# Substitutions in a minibinder against an HTH marR-type protein

The target is an HTH marR-type domain-containing protein from Chloroflexota.

Target sequence: MKTNIEPLEKVIETASQIMAEMEERAFEDERFSELSLRQMLYLNTIIRMGHPTFSDLARELKVSKPSVTANVGSLIKKGYVAKVQDNEDLRSFHIITTQKALDFDELHQNVHKNLANHLAAQLNTEEIKHLGELLTKAFNGLK

Starting binder: PLSPEEEPIVAALLDRLAALIASGDPDDDDEIEDLFQALFEIFEEHGTNSPAYRRLKRLFFRYWRRR

The predicted pose of the binder on its target:
Amino acid sequence: MKTNIEPLEKVIETASQIMAEMEERAFEDERFSELSLRQMLYLNTIIRMGHPTFSDLARELKVSKPSVTANVGSLIKKGYVAKVQDNEDLRSFHIITTQKALDFDELHQNVHKNLANHLAAQLNTEEIKHLGELLTKAFNGLK
Amino acid sequence: PLSPEEEPIVAALLDRLAALIASGDPDDDDEIEDLFQALFEIFEEHGTNSPAYRRLKRLFFRYWRRR
């Protein structure tokens, strides 16, 4: 007897759509709608580099220092980053991230975690455990 | 909006960008970022209400999550 996979195929299609919608919603989130994709590139790069100087960032992005100053200035004004004068070279400034930047990064970095949290809000502990066991069994050998 | 001459150029840039992101090679990050900046300029000039821009957004967040 052939196993009917149509219900499972439909669930997978739904999950794929939900994840795509969660990605779209994450960057359209009203709390962060003030950022353009260009500003998000600057923010992502600052987070990745840690505490870059303005010169470090200009070199990394291959843009002029005035462009860095303008985009970082906008991020400072919006509360995503701050500049801190270097203790040893008073002409040099490092760019640090704020909690607002970390919240933004978490929202966009952890789509899988955010989906799991949503499921945990809809299912009880026993249902989550059972779901995890079934999926683990089903995905065995696919990696 | 993009002209008929610009549409295939943008599609090719998006295809290249998608391929680089999918390969996962960190040596490609410079080119990925150059492509994003070029595409950002195009859409900042031409507006963002299009399927091509939505594709750019999805690629950007795929790249963001990867690191």
């Amino acid at each position: 007897m052939k196993t009917n996979i149509e219900p499972l195929e439909k669930v997978i299609e739904t999950a794929s759509q939900i994840m795509a919608e969660m990605e779209e919603r994450a960057f359209e989130d009203e709390r962060f709608s003030e950022l353009s994709l260009r500003q998000m590139l600057y923010l992502n790069t600052i987070i990745r580099m840690g505490h870059p100087t303005f010169s470090d960032l200009a070199r990394e992005l291959k843009v002029s220092k005035p462009s860095v100053t303008a985009n970082v200035g906008s991020l400072i004004k919006k509360g995503y980053v701050a500049k801190v004068q270097d203790n040893e070279d008073l002409r040099s400034f490092h760019i640090i991230t704020t909690q607002k930047a970390l919240d933004f990064d978490e929202l966009h970095q952890n789509v899988h975690k955010n989906l799991a949290n949503h499921l945990a809000a809809q299912l009880n502990t026993e249902e989550i455990k059972h779901l995890g066991e079934l999926l683990t069994k089903a995905f065995n050998g696919l990696k | 909006p993009l002209s008929p001459e610009e549409e295939p150029i943008v599609a090719a840039l998006l295809d290249r960008l998608a391929a680089l992101i999918a390969s996962g090679d960190p040596d490609d990050d410079d080119e990925i970022e150059d492509l994003f900046q070029a595409l950002f300029e195009i859409f900042e000039e031409h507006g963002t209400n299009s399927p091509a821009y939505r594709r750019l957004k999805r690629l950007f967040f795929r790249y963001w999550r990867r690191r």

All structures here are computed, so read every effect on binding as a prediction rather than a measurement.

## E41Q

Problem: Does E41Q push the binder's predicted affinity up or down?

Solution: Neither, it seems. Glu41 in the binder's second helix only grazes target Arg38, and glutamine does the same, so the charge appears to contribute little. The starting design remains the incumbent, the best design so far.

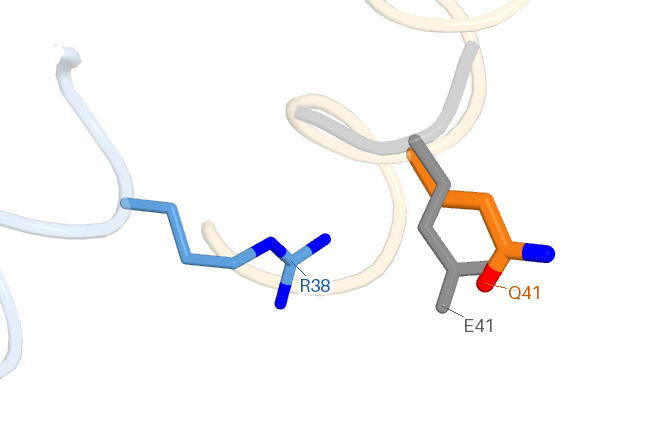
E41Q beside target Arg38, with the old side chain in gray, the new one in orange and the target in blue. These views use one predicted model apiece and draw its polar contacts as dashes; the text counts only contacts that most of the models share.

## L56F

Problem: Say we engineer L56F into the binder. Is the forecast a gain, a loss or no real change in binding?

Solution: A loss. Leu56, in the binder's third helix, rests against target Leu37. Phenylalanine keeps that contact, but binder Gln37 loses its hold on target Leu41 and the Leu61 backbone, bonding to Arg38 instead. The larger ring may disturb the surrounding fit, and the incumbent stays.

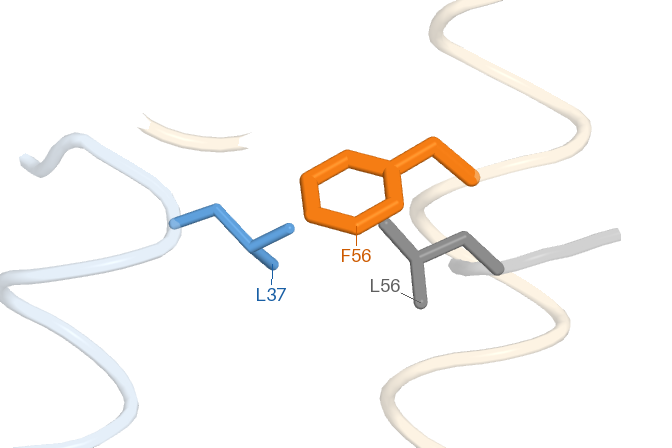
L56F with target Leu37.

## F40W and R65Y

Problem: Do F40W and R65Y together tend to improve or spoil modelled binding?

Solution: They spoil it badly, and the variant is dropped. In the incumbent, Phe40 lies against target Leu37, Arg38 and Leu41, while Arg65 forms a salt bridge with target Glu23 and touches His108 and Val111. The variant cannot be placed reliably on the target, so its contacts are unknown and neither substitution can be singled out.

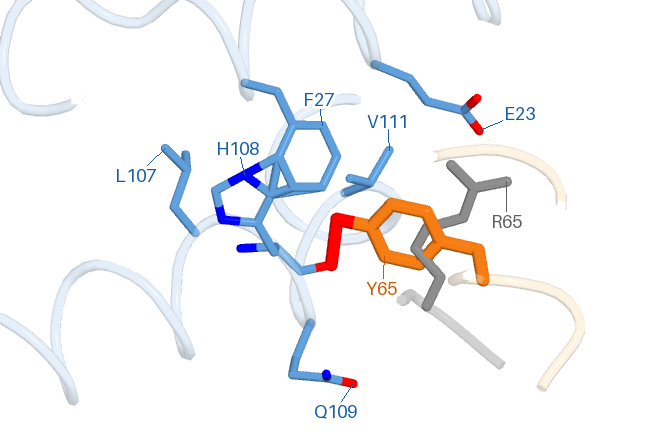
R65Y with target Glu23, Phe27, His108 and Val111 among the surrounding residues.

## Y63W

Problem: Does Y63W leave predicted binding intact?

Solution: Yes, and it improves it. Tyr63 in the binder's third helix has no lasting contact with the target, whereas tryptophan reaches target Leu41. The larger ring probably helps by covering more of this hydrophobic side chain. The variant becomes the incumbent.

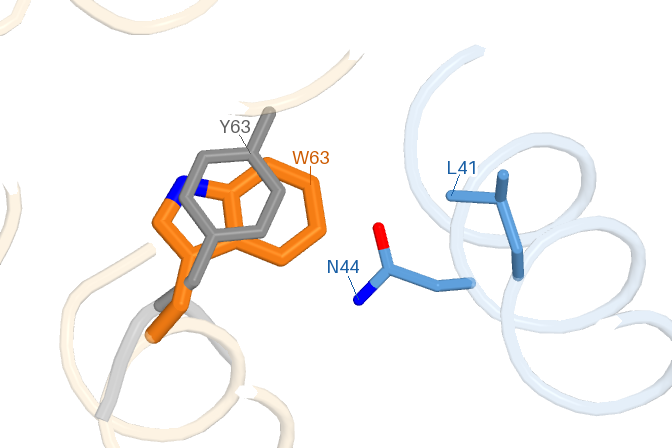
Y63W with target Leu41 and Asn44.

## E33R and Q37L

Problem: Would E33R with Q37L be expected to bind any differently from the incumbent?

Solution: Yes, more strongly. Binder Glu33 sits near the like charge of target Glu60. Arginine turns that into a salt bridge and also lies against target Leu41. It is close to the positive target Arg48, but binder Asp29 now pairs with that residue.

At binder position 37, leucine gives up glutamine's hydrogen bond to the target Leu61 backbone and keeps the Leu41 contact with a wholly nonpolar side chain. Better charge pairing and hydrophobic packing are both plausible causes, and their shares cannot be separated. Both substitutions join Y63W in the new incumbent.

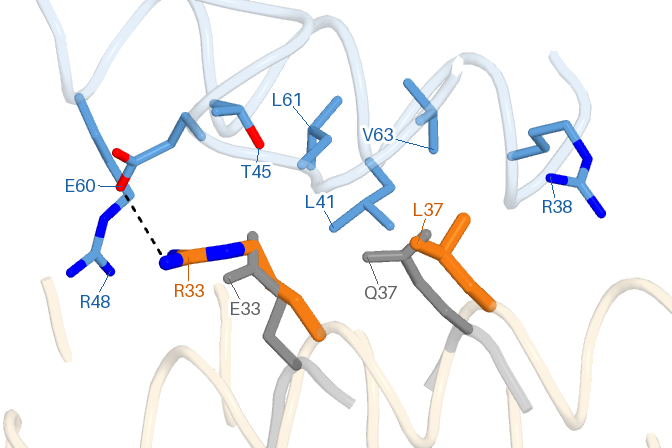
E33R and Q37L with target residues including Leu41, Arg48, Glu60 and Leu61.

## F60L and F61L

Problem: Which way do F60L and F61L move the computed affinity, up or down?

Solution: Down. In the binder's third helix, Phe60 covers target Leu37, Met40 and Leu41, and Phe61 meets target Phe27, Met40, Phe104 and His108. Leucine at 60 loses Leu41, and leucine at 61 loses Met40 and Phe104. The smaller side chains likely underfill this largely hydrophobic surface, so the incumbent stands.

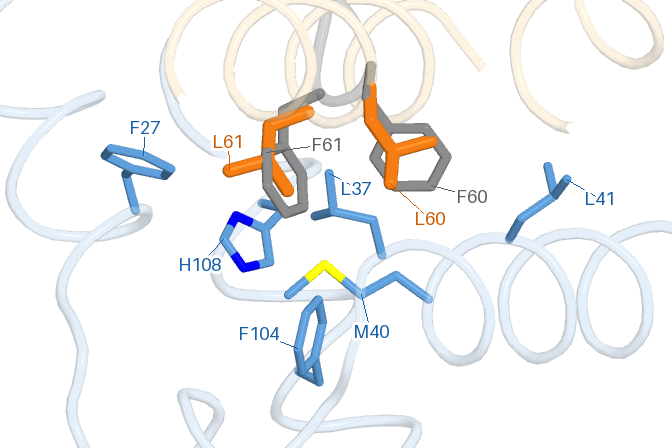
F60L and F61L with target Phe27, Leu37, Met40, Leu41, Phe104 and His108.

## E41Q and R65P

Problem: Suppose the binder receives E41Q and R65P. Gain, loss or no real change in predicted binding?

Solution: No real change. Binder Gln41 again only brushes target Arg38. Proline at 65 gives up arginine's salt bridge with target Glu23 and makes only light contact around His108. That bridge seems dispensable, and proline, usually a helix breaker, may be tolerated because the chain ends so soon after it. Neither substitution is carried forward.

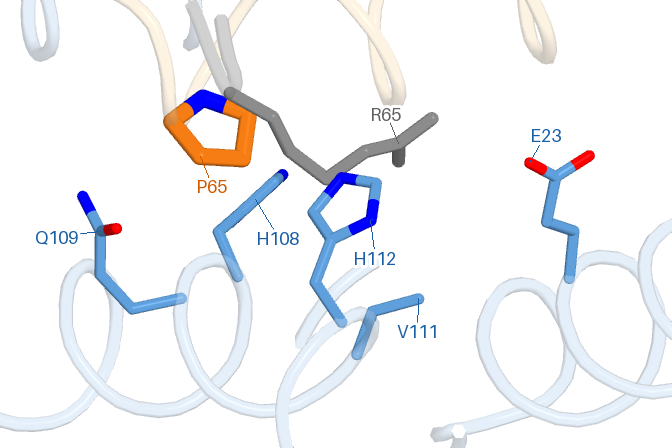
R65P with target Glu23, His108, Gln109, Val111 and His112.

## F36Y and E41Q

Problem: In the models, does pairing F36Y with E41Q improve or spoil binding?

Solution: It tends to spoil it, and the incumbent is kept. Phe36 in the binder's second helix skims target Leu41, and tyrosine makes fuller contact, while position 41 stays marginal. Since E41Q alone made little difference earlier, suspicion falls on the tyrosine, though its contacts do not explain the decline.

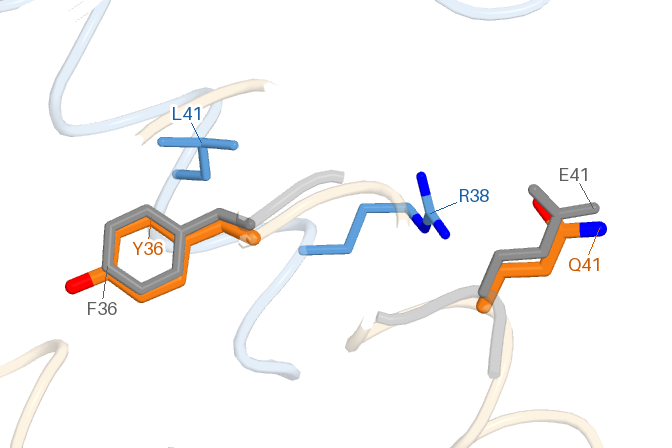
F36Y and E41Q with target Arg38 and Leu41.

## S50T and F60L

Problem: Is binding predicted to stay intact with S50T and F60L?

Solution: No, the pair impairs it and is set aside. Binder position 50 lies in a loop and has no steady target contact as either serine or threonine. Leucine at 60 keeps target Leu37 and Met40 but again falls short of Leu41. That lost packing is the likelier cause, although the variant does not isolate it.

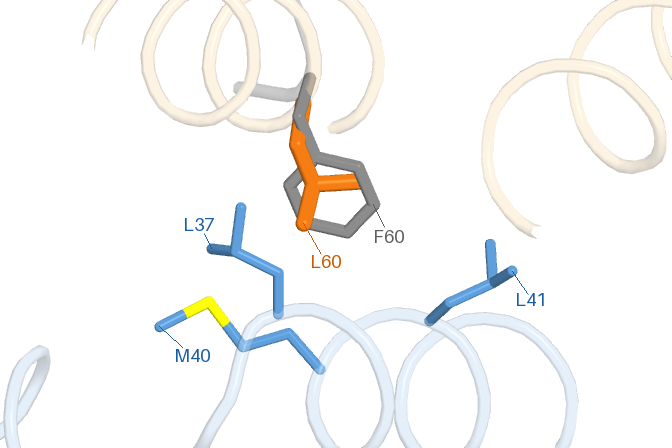
F60L with target Leu37, Met40 and Leu41.

## F61L

Problem: Would F61L alone leave the binder gripping the target any differently in the prediction?

Solution: Yes, more weakly. Leucine retains target Phe27 and His108 and picks up Phe32, but loses Met40 and Phe104. With no other substitution present, the cost belongs to binder position 61, where a broad aromatic ring apparently spans the site better. The incumbent keeps Phe61.

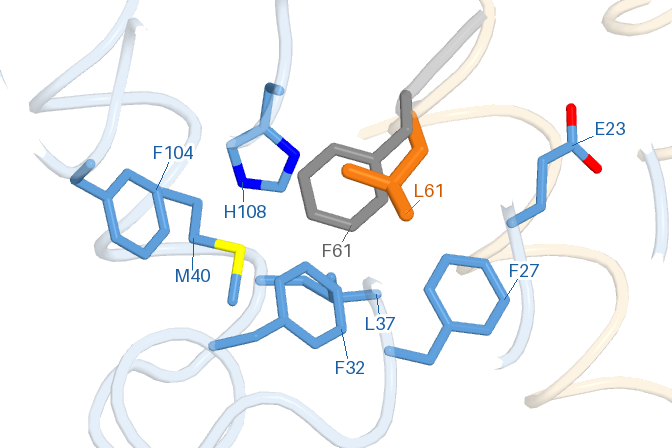
F61L with target residues including Phe27, Phe32, Met40, Phe104 and His108.

## P1S

Problem: Does P1S raise or lower the expected affinity?

Solution: Neither, apparently. The binder's first residue sits in a loop and makes no consistent target contact as proline or serine, which fits the lack of effect. The incumbent is unchanged.

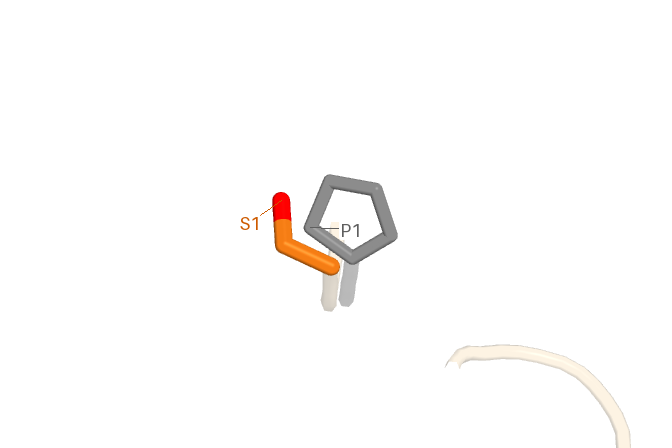
P1S, with no target residue near enough to be drawn.

## F40L and F61L

Problem: Say we introduce F40L and F61L. Do the models give a gain, a loss or no real change in binding?

Solution: A loss, so the incumbent holds. Leucine at binder position 40 keeps target Leu37 and Arg38 but not Leu41, which binder Arg33 and Trp63 also release. Leucine at 61 touches only target Phe27 and Phe32. Thinner hydrophobic coverage is a likely cause, but F61L is harmful alone, so the effect of F40L remains uncertain.

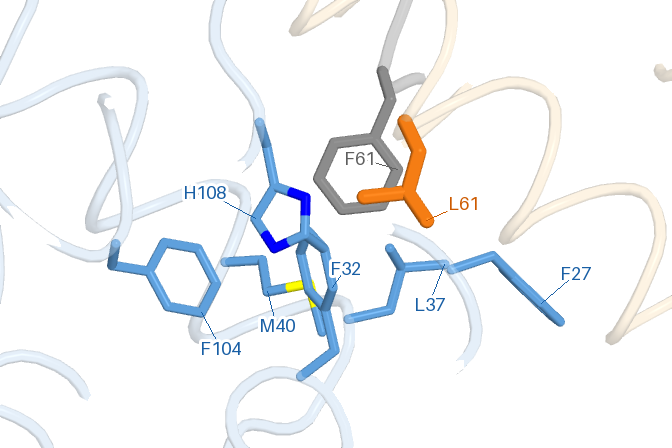
F61L with target Phe27, Phe32, Leu37, Met40, Phe104 and His108.

## F61L and R65P

Problem: Is the combination of F61L and R65P predicted to improve or spoil binding?

Solution: It tends to spoil it. Leucine at binder position 61 again misses target Met40 and Phe104. Proline at 65 trades target Glu23 and His108 for Gln109 and Asn110. Because R65P was tolerated earlier, the missing Phe61 ring is the simplest explanation. The incumbent stays.

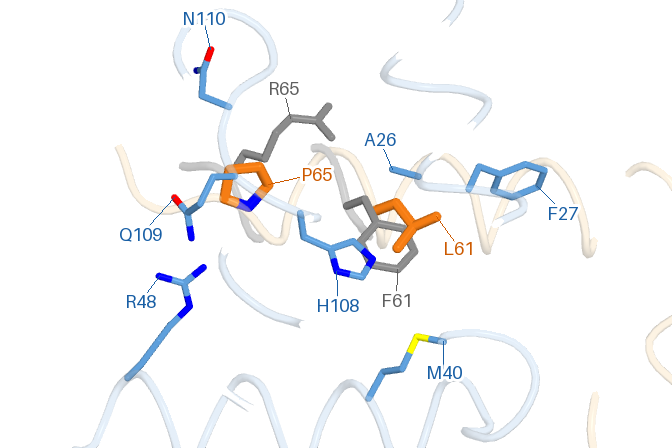
F61L and R65P with target residues including Phe27, Met40, His108, Gln109 and Asn110.

## D29E and F36Q

Problem: Do D29E and F36Q leave modelled binding intact?

Solution: Yes, essentially untouched. Glutamate at binder position 29 keeps aspartate's charge but not its salt bridge with target Arg48. Glutamine at 36 grazes target Leu41 just as phenylalanine does. Neither the bridge nor the ring appears essential, and the variant does not displace the incumbent.

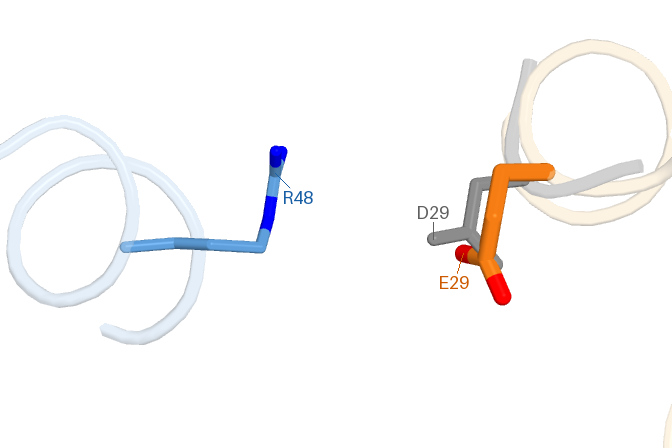
D29E with target Arg48.

## L56S

Problem: Would L56S make the computed binding any different from the incumbent's?

Solution: Yes, far weaker, and it is not adopted. Binder Leu56 sits snugly against target Leu37, which the small, polar serine scarcely reaches. The binder's salt bridges from Arg33 to target Glu60 and from Asp34 to target Lys62 also disappear. Together with L56F, this suggests that the position needs a medium-sized hydrophobic side chain, perhaps to seat the helices correctly.

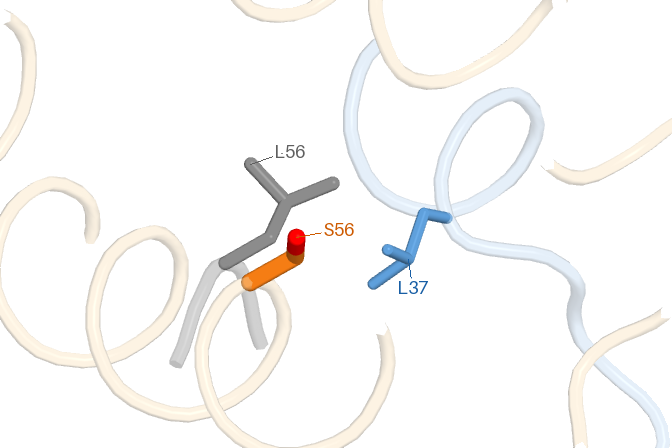
L56S with target Leu37.

## E44Q

Problem: Does E44Q send predicted affinity up or down?

Solution: Down. Glu44 in the binder's second helix forms a salt bridge with target Arg38, whereas neutral glutamine makes only glancing contact. Binder Glu41 pairs with Arg38 instead, but apparently cannot compensate. The incumbent keeps Glu44.

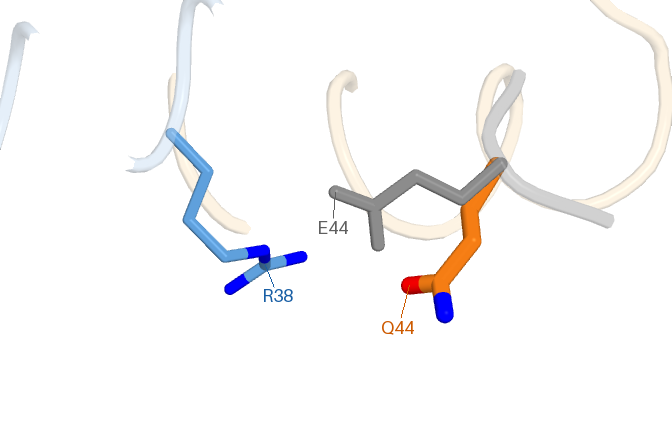
E44Q with target Arg38.

## The best design

The best design carries E33R, Q37L and Y63W. It is predicted to bind far better than the starting binder, and its interface is modelled with confidence.

Final binder: PLSPEEEPIVAALLDRLAALIASGDPDDDDEIRDLFLALFEIFEEHGTNSPAYRRLKRLFFRWWRRR

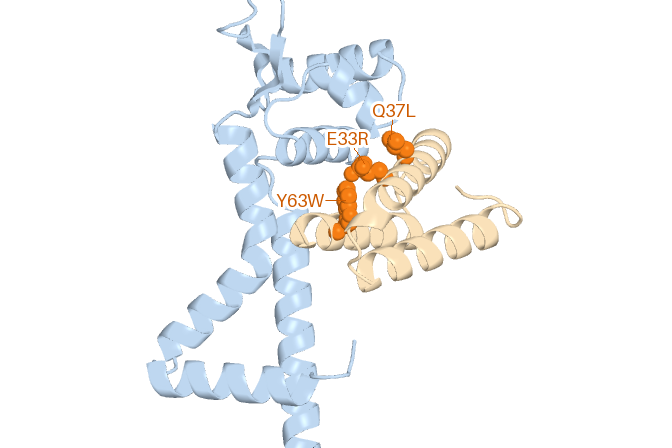
The final complex, with the target in pale blue, the binder in pale orange and the side chains that differ from the start as orange spheres.

## What this target wants

The predictions favor close hydrophobic coverage of target Leu37, Met40 and Leu41, extending to Phe27 and Phe104. On the binder, the clearest preferences are leucine at 56, phenylalanine at 61 and tryptophan at 63. Phe40 and Phe60 also look worth keeping, though they are changed only alongside other residues. Binder Trp64 makes broad contact, including a hydrogen bond to target Asp105, but is never varied.

Around this core, the models favor a negative charge at binder position 44, facing target Arg38. They also favor the pairing of binder Arg33, facing target Glu60, with binder Leu37 against target Leu41. Binder positions 1, 29, 41 and 65 tolerate some change.

The predictions argue against replacing Leu56 with a bulky or a small polar residue, shrinking the core phenylalanines, or neutralizing Glu44. They also disfavor F36Y with E41Q and, much more strongly, F40W with R65Y.